Minibinder variants against a DUF2799 domain-containing protein

Target, a DUF2799 domain-containing protein from Gammaproteobacteria: MKRIFFLLTIFIIAGCASQNDFPDSANTQAWQVYGQERAEKGFVEHTKQDLIKQSGLGTLNDEAIKAYRQGYLIGQKQYCSQNASWLGSTGQAYRGICDNIDPFFRQDYMSGVQSHADSL

Starting design, an 87-residue minibinder: HHHLNRKEKRAIIAPLLKEKNPLEKIARDLEDRAEELAVLLEKVEDIDEELADEIEFIILTLIEEITIIAGQIHIIDQKIDKIVNSN

Structure prediction before any mutation:
Amino acid sequence: MKRIFFLLTIFIIAGCASQNDFPDSANTQAWQVYGQERAEKGFVEHTKQDLIKQSGLGTLNDEAIKAYRQGYLIGQKQYCSQNASWLGSTGQAYRGICDNIDPFFRQDYMSGVQSHADSL
Amino acid sequence: HHHLNRKEKRAIIAPLLKEKNPLEKIARDLEDRAEELAVLLEKVEDIDEELADEIEFIILTLIEEITIIAGQIHIIDQKIDKIVNSN
Repeated sequence: MKRIFFLLTIFIIAGCASQNDFPDSANTQAWQVYGQERAEKGFVEHTKQDLIKQSGLGTLNDEAIKAYRQGYLIGQKQYCSQNASWLGSTGQAYRGICDNIDPFFRQDYMSGVQSHADSL
Repeated sequence: HHHLNRKEKRAIIAPLLKEKNPLEKIARDLEDRAEELAVLLEKVEDIDEELADEIEFIILTLIEEITIIAGQIHIIDQKIDKIVNSN
């Protein structure tokens, strides 16, 4: 118990956080939909260990992980094709999921953030 | 200096992303392994102190390696940001 608290403190600095909206089923279609919806909401992709914990079985299901990642990629493409300056201008958060796809997304987002601040 | 348009900036950034993406994959894989070991540590820490010590040492070694890779990624990110924001 004491050792795990020290290690968790180190992981907190690394910035891993997960949401509580996990699929109720272990079928691949549910995981694909979950992955796509997560990316469309702009959330960071789950780690492999997060997916294993959420399965509730304590075992690695390669097909579910693959389905999640495939769905996430689809949703990510959709999310990154939106107007980034509009996202910033409406005061919505950007969690960086487009940085490796389109680095200009963050620049446009920040321009939108500046427009929002100027309108207050 | 010539002012670069976005197409020209993307051409310069593309090889930087090609260098960065494998590093992020390695860091993610190391993080996954460290988390897996942390789960095992929780199960054994009150049962086998010697094994728990060994697992903790491996986790700390992985975290050190992840930190080195994060530094390399940070350098690449600084280069990308400079190009993205240049006039």

All structures and binding outcomes here were computed, and none rests on an experimental measurement.

In the starting model, the binder's two helices met three parts of the target. Around target F104, binder R6, K9, R10 and I13 lay against the aromatic side chain, while binder L17, K20, I80, V84 and N85 touched the surrounding stretch from N100 to Q107. Farther along the first helix, binder D32, E35 and E36 faced target T47, K48 and Q49. The second helix also met the target's N-terminal segment, where binder D53 and E56 formed salt bridges with target R3. Each round was built on the best design so far, called the baseline, and compared with it.

Round 1 combined R6L and I80F, which were predicted to destabilize the complex severely. Binder R6 had rested on target F104, hydrogen-bonded to Q107 and formed a salt bridge with D108, while binder I80 had touched target P103. Leucine cannot make either polar contact, and phenylalanine may have crowded the proline. The variant had no reliable pose, so neither explanation could be checked, and the starting design was kept.

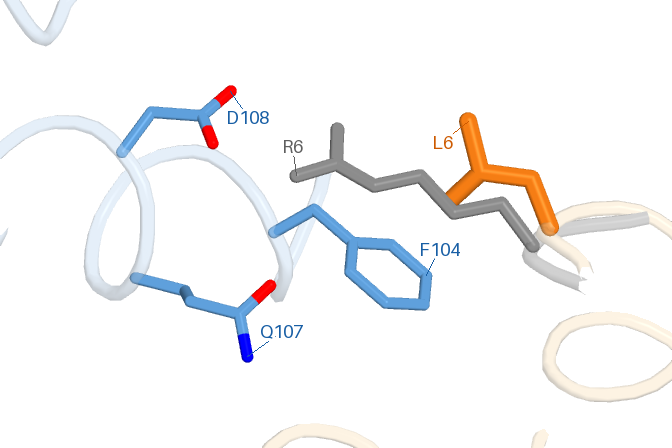
R6L laid onto the earlier design's pose, with the old side chain gray, the new one orange, and target F104, Q107 and D108 blue. Here and below, any dashes link polar atoms that lie close in one sampled model; only those that persist from model to model count as bonds in the text.

In round 2, L17S with D32T was expected to reduce affinity. On the binder's first helix, L17 had lain against target N100 and P103, and D32 against target K48. Serine offers much less nonpolar surface than leucine, and threonine removes a negative charge beside a lysine. Either loss could have mattered, but the variant's placement was too uncertain to show new contacts. Neither substitution was retained.

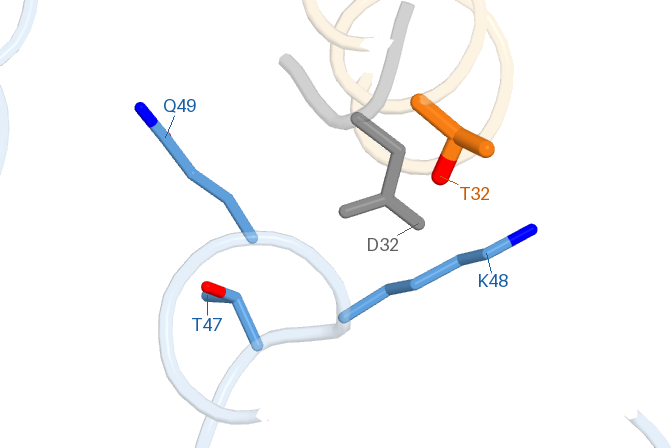
D32T beside target T47, K48 and Q49.

Round 3 introduced E24L and E36D, and the prediction was a large stabilization of the complex. Binder E24 had only grazed target N100, whereas leucine settled against it. At position 36, also on the first helix, glutamate had touched target Q49, and the shorter aspartate instead formed a salt bridge with K48. Elsewhere, binder R28 met target R69 and binder E35 gained a hydrogen bond to the backbone of target Q49, while binder E45 lost hold of target M1. Better packing and charge pairing may both have contributed. The two substitutions entered the baseline together.

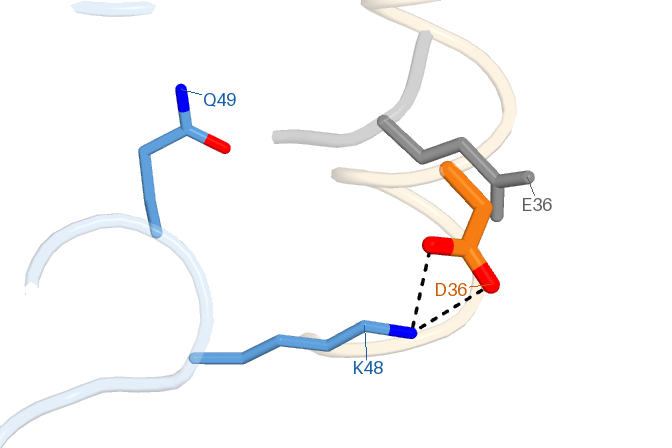
E36D beside target K48 and Q49.

R6W and D36A, in round 4, were expected to reduce affinity sharply. Binder R6 had been paired with target D108 and binder D36 with target K48, and neither replacement could keep its salt bridge. Tryptophan might in principle stack on target F104, but no dependable pose emerged to support that. The lost charges were a plausible cause, and the baseline stood.

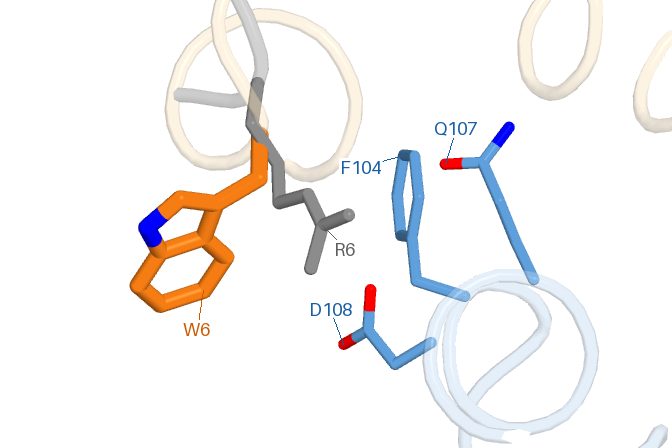
R6W laid onto the earlier design's pose, with target F104, Q107 and D108.

Round 5 paired K20R with D46L and was predicted to destabilize the complex greatly. Binder K20 had hydrogen-bonded to target N100, which arginine only brushed despite carrying the same charge. Binder D46 had formed a salt bridge with target K2, and leucine found no lasting partner. Binder L24 also came away from target N100, and binder E35 lost its bond to the target Q49 backbone. With losses spread along the first helix, neither substitution could be singled out, and both were dropped.

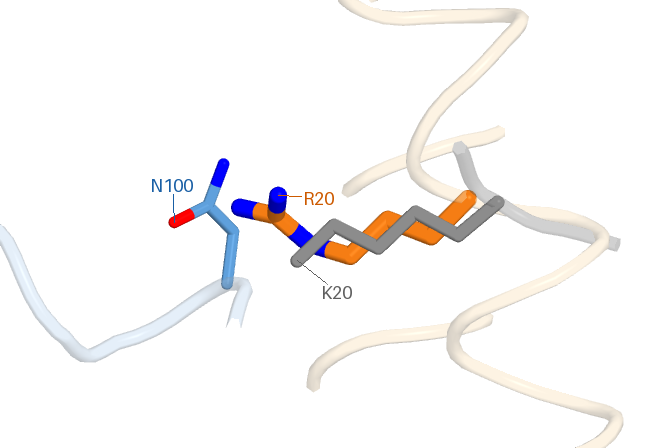
K20R beside target N100.

Round 6 made the single substitution E35D, which was expected to enhance affinity. Binder E35 had touched target Q49 and hydrogen-bonded to its backbone. Aspartate kept both interactions and also lay against target K48, while the pose shifted and binder V39 reached target I52. Backbone amides near the start of a helix, as here in the target, are good partners for a carboxylate, and a side chain shorter by one methylene probably drew the surfaces closer. D35 was carried forward.

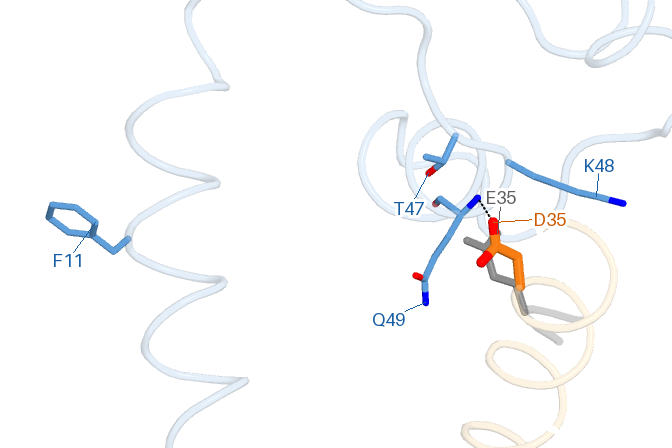
E35D with target F11, T47, K48 and Q49.

For R6K with R10F in round 7, a steep reduction in affinity was expected. Both binder arginines had flanked target F104, with R6 paired to target D108 and R10 to target D102. Lysine keeps the charge but lacks the flat guanidinium group that can lie on a ring while donating hydrogen bonds, and phenylalanine cannot form a salt bridge. This reading remained an inference because the variant could not be placed with confidence. The baseline was unchanged.

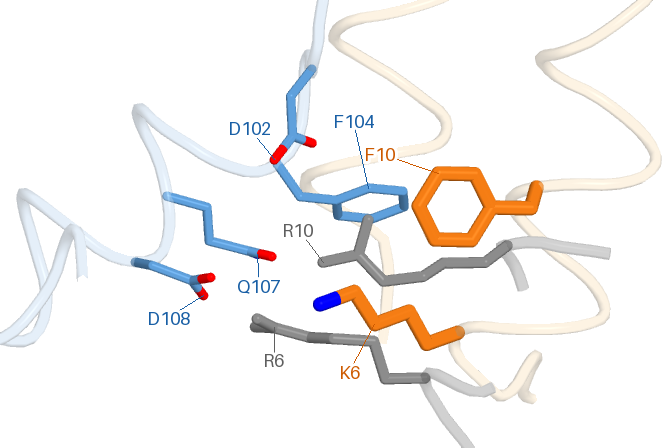
R6K and R10F with target D102, F104, Q107 and D108.

Round 8 tried L24S and D35E, a pair predicted to destabilize the complex strongly. Serine gave up the contact that binder L24 had made with target N100. Glutamate at position 35 still touched target Q49 but lost the backbone hydrogen bond and the contact with K48. The pose moved, separating binder V39 from target I52, and a new contact between binder L17 and target N100 apparently did not compensate. L24 and D35 stayed.

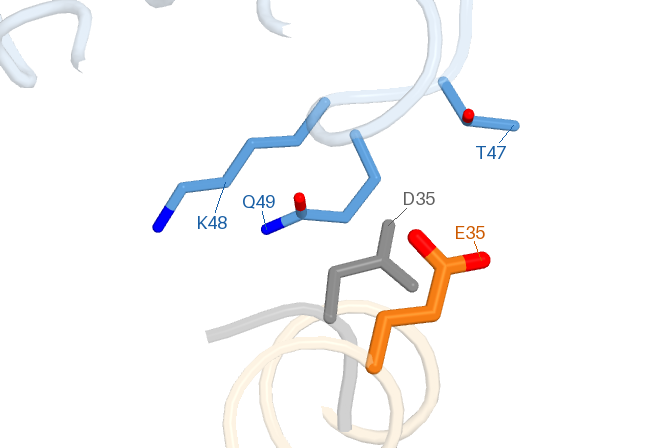
D35E beside target T47, K48 and Q49.

In round 9, A27K and D36V were predicted to stabilize the complex. Binder position 27 made no persistent target contact as either alanine or lysine. Valine at position 36 surrendered the salt bridge with target K48 but still lay against that residue, and binder V39 gained contact with target K53. A small nonpolar group may suit the hydrocarbon portion of the lysine, although an indirect effect of binder K27 could not be excluded. Both substitutions joined the baseline.

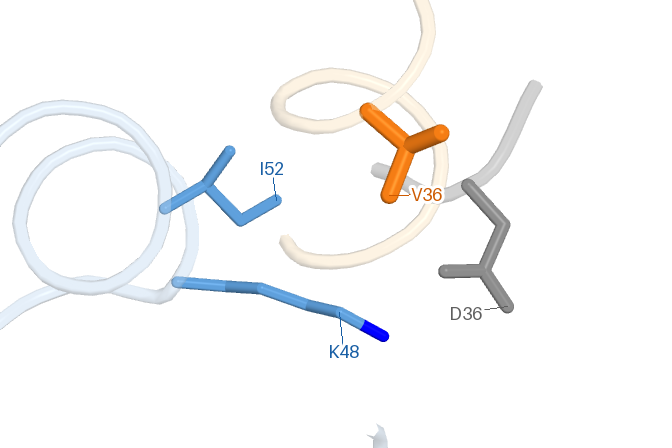
D36V beside target K48 and I52.

D35F, alone in round 10, was expected to reduce affinity. In the baseline, binder D35 hydrogen-bonded to the backbone of both target K48 and Q49. Phenylalanine touched target Q49 and I52 but could not make those bonds. Binder V36 also lost target K48, and binder V39 lost target I52 and K53, suggesting that the bulky ring held its neighbours away. Aspartate was retained.

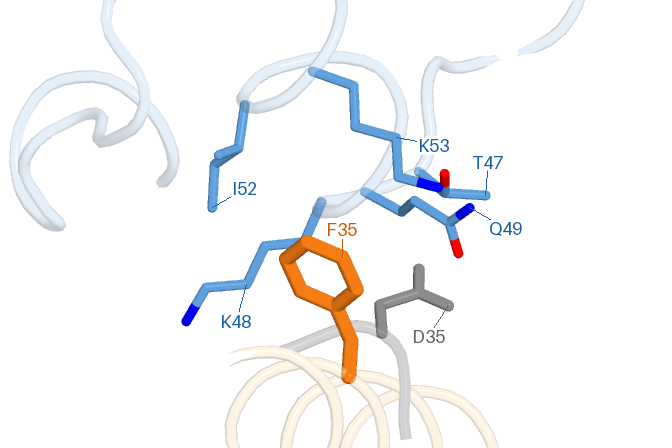
D35F with target T47, K48, Q49, I52 and K53.

Round 11 brought R28A and D32E, with a large predicted destabilization of the complex. Binder R28 had formed a salt bridge with target E45 and leaned on target R69 despite their like charges, and alanine kept neither contact. Lengthening binder D32 switched its salt bridge from target R69 to K48. Meanwhile binder D35 lost its backbone hydrogen bonds and its packing against target K48. Any relief of charge repulsion seemed outweighed by these losses, and the pair was set aside.

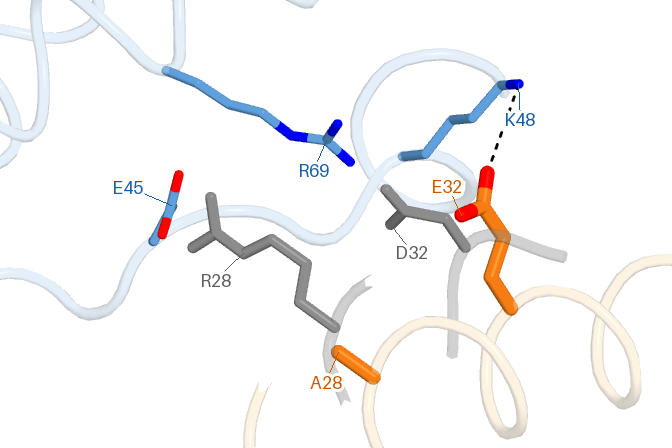
D32E and R28A with target E45, K48 and R69.

Round 12 tested E56A and I63R, which left the expected affinity about the same. On the binder's second helix, E56 had lain against target R3 and formed a salt bridge with it, and alanine lost both interactions. Position 63 had no consistent target contact before or after. That salt bridge therefore appeared dispensable, unless the two substitutions offset each other. The baseline remained as it was.

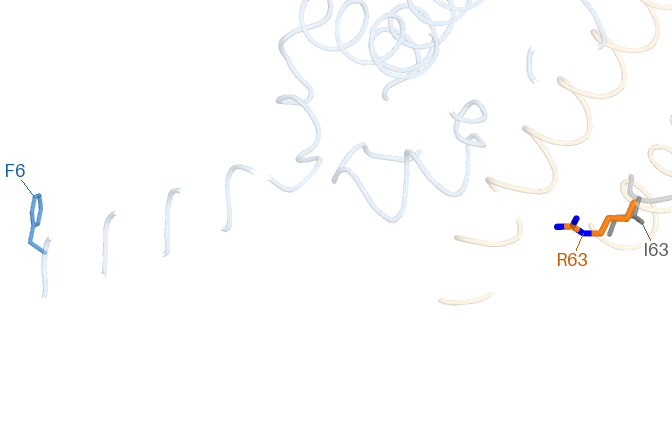
I63R with target F6.

D32E and E56V followed in round 13 and were expected to reduce affinity greatly. Binder E32 kept the aspartate's contacts with target K48 and R69, and V56 still touched target R3, without the salt bridge. Binder E45 gained contacts with target M1, K2 and R3, but binder D35 again lost its backbone hydrogen bonds and its packing on target K48. Both variants containing D32E shared that disruption, and removing the charge at position 56 had been tolerated in round 12, so the longer acid at 32 was the likelier cause. Neither substitution was kept.

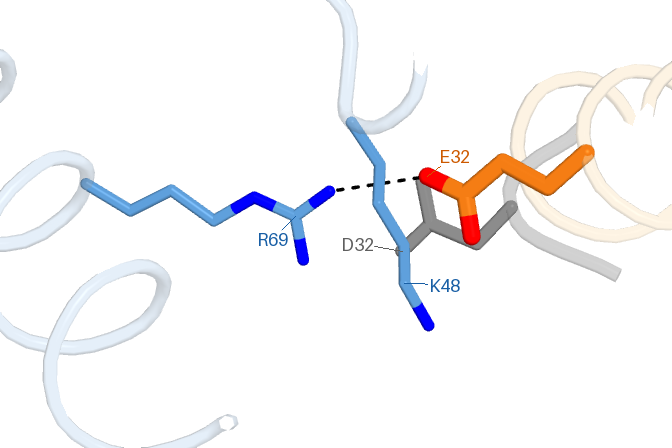
D32E beside target K48 and R69.

Round 14 examined R6L by itself, and it was predicted to destabilize the complex. Leucine preserved the binder's contact with target F104 but lost the hydrogen bond to Q107 and the salt bridge with D108. With no second substitution involved, this suggested that covering the ring was only part of the arginine's contribution and that its polar end mattered too. R6 remained.

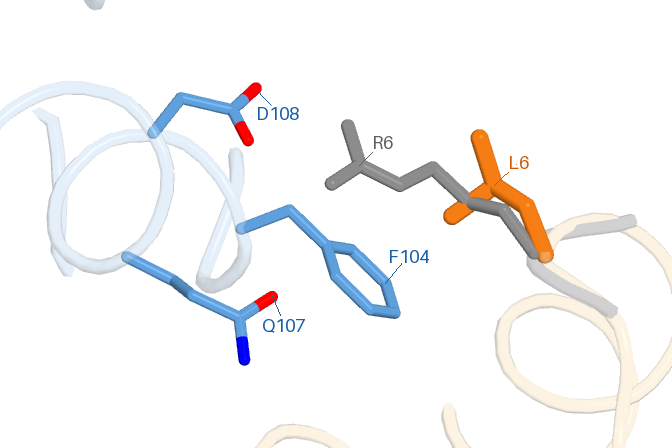
R6L beside target F104, Q107 and D108.

A large reduction in affinity was expected from K20N and R28F in round 15. Binder K20 had hydrogen-bonded to target N100, and binder R28 had engaged target E45 and R69. Asparagine may have been too short to keep the hydrogen bond, and phenylalanine had no charge to offer the target glutamate. No trustworthy pose was available to distinguish these possibilities, and the baseline held.

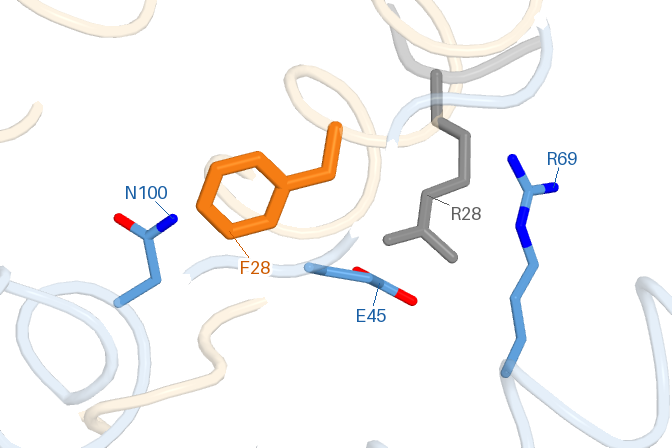
R28F laid onto the earlier design's pose, with target E45, R69 and N100.

In round 16, D35E alone was predicted to destabilize the complex severely. Glutamate still touched target Q49 but lost the packing against K48 and the hydrogen bonds to the backbone of both residues. Binder V36 parted from target K48, and binder V39 from target I52 and K53. Since the charge was unchanged, the result pointed to side-chain length, in agreement with round 6. The substitution was not adopted.

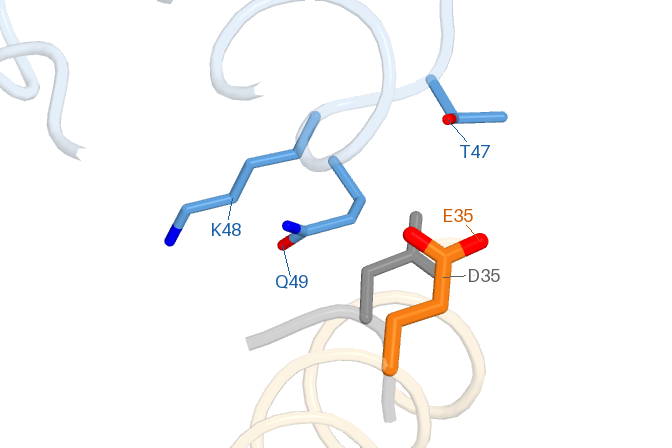
D35E with target T47, K48 and Q49.

The best design overall came from round 9 and differed from the start by E24L, A27K, E35D and E36V. Its interface was modelled with confidence, and the substitutions together were expected to enhance affinity greatly.

Final design: HHHLNRKEKRAIIAPLLKEKNPLLKIKRDLEDRADVLAVLLEKVEDIDEELADEIEFIILTLIEEITIIAGQIHIIDQKIDKIVNSN

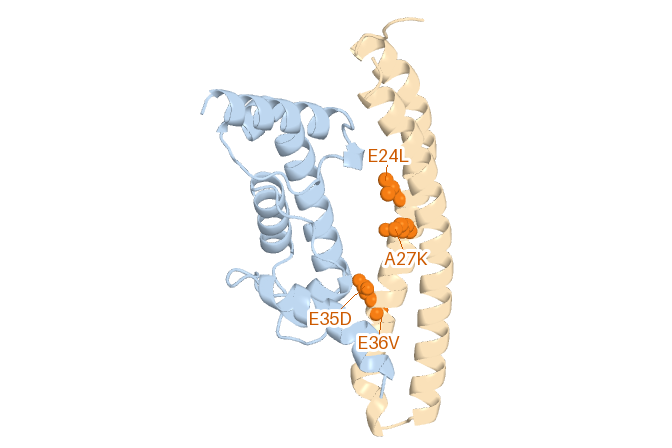
The whole final complex, with the target pale blue, the binder pale orange, and the side chains that differ from the start as orange spheres.

The predictions favored a binder anchored at two patches. At target K48 and Q49, the clearest preference was for aspartate at binder position 35, a short acid able to hydrogen-bond to the backbone. Beside it, the best design placed valines at 36 and 39 against target K48, I52 and K53, and paired binder D32 with target R69 and binder R28 with target E45. At target F104, the predictions favored arginine at binder position 6, which covered the ring while reaching target Q107 and D108. Support for binder R10 near target D102, and for binder K20 and L24 at target N100, came only from paired substitutions, as did that for binder R28 and D32.

The predictions argued against a longer acid or an aromatic ring at binder position 35 and against a purely nonpolar side chain at 6. Less directly, they disfavored lengthening binder D32, replacing R10, K20 or R28, or shrinking L17 or L24 to serine. Salt bridges from binder positions 36 and 56 appeared optional, so the favored design was one that first preserved the close fit of D35 and the polar contacts of R6.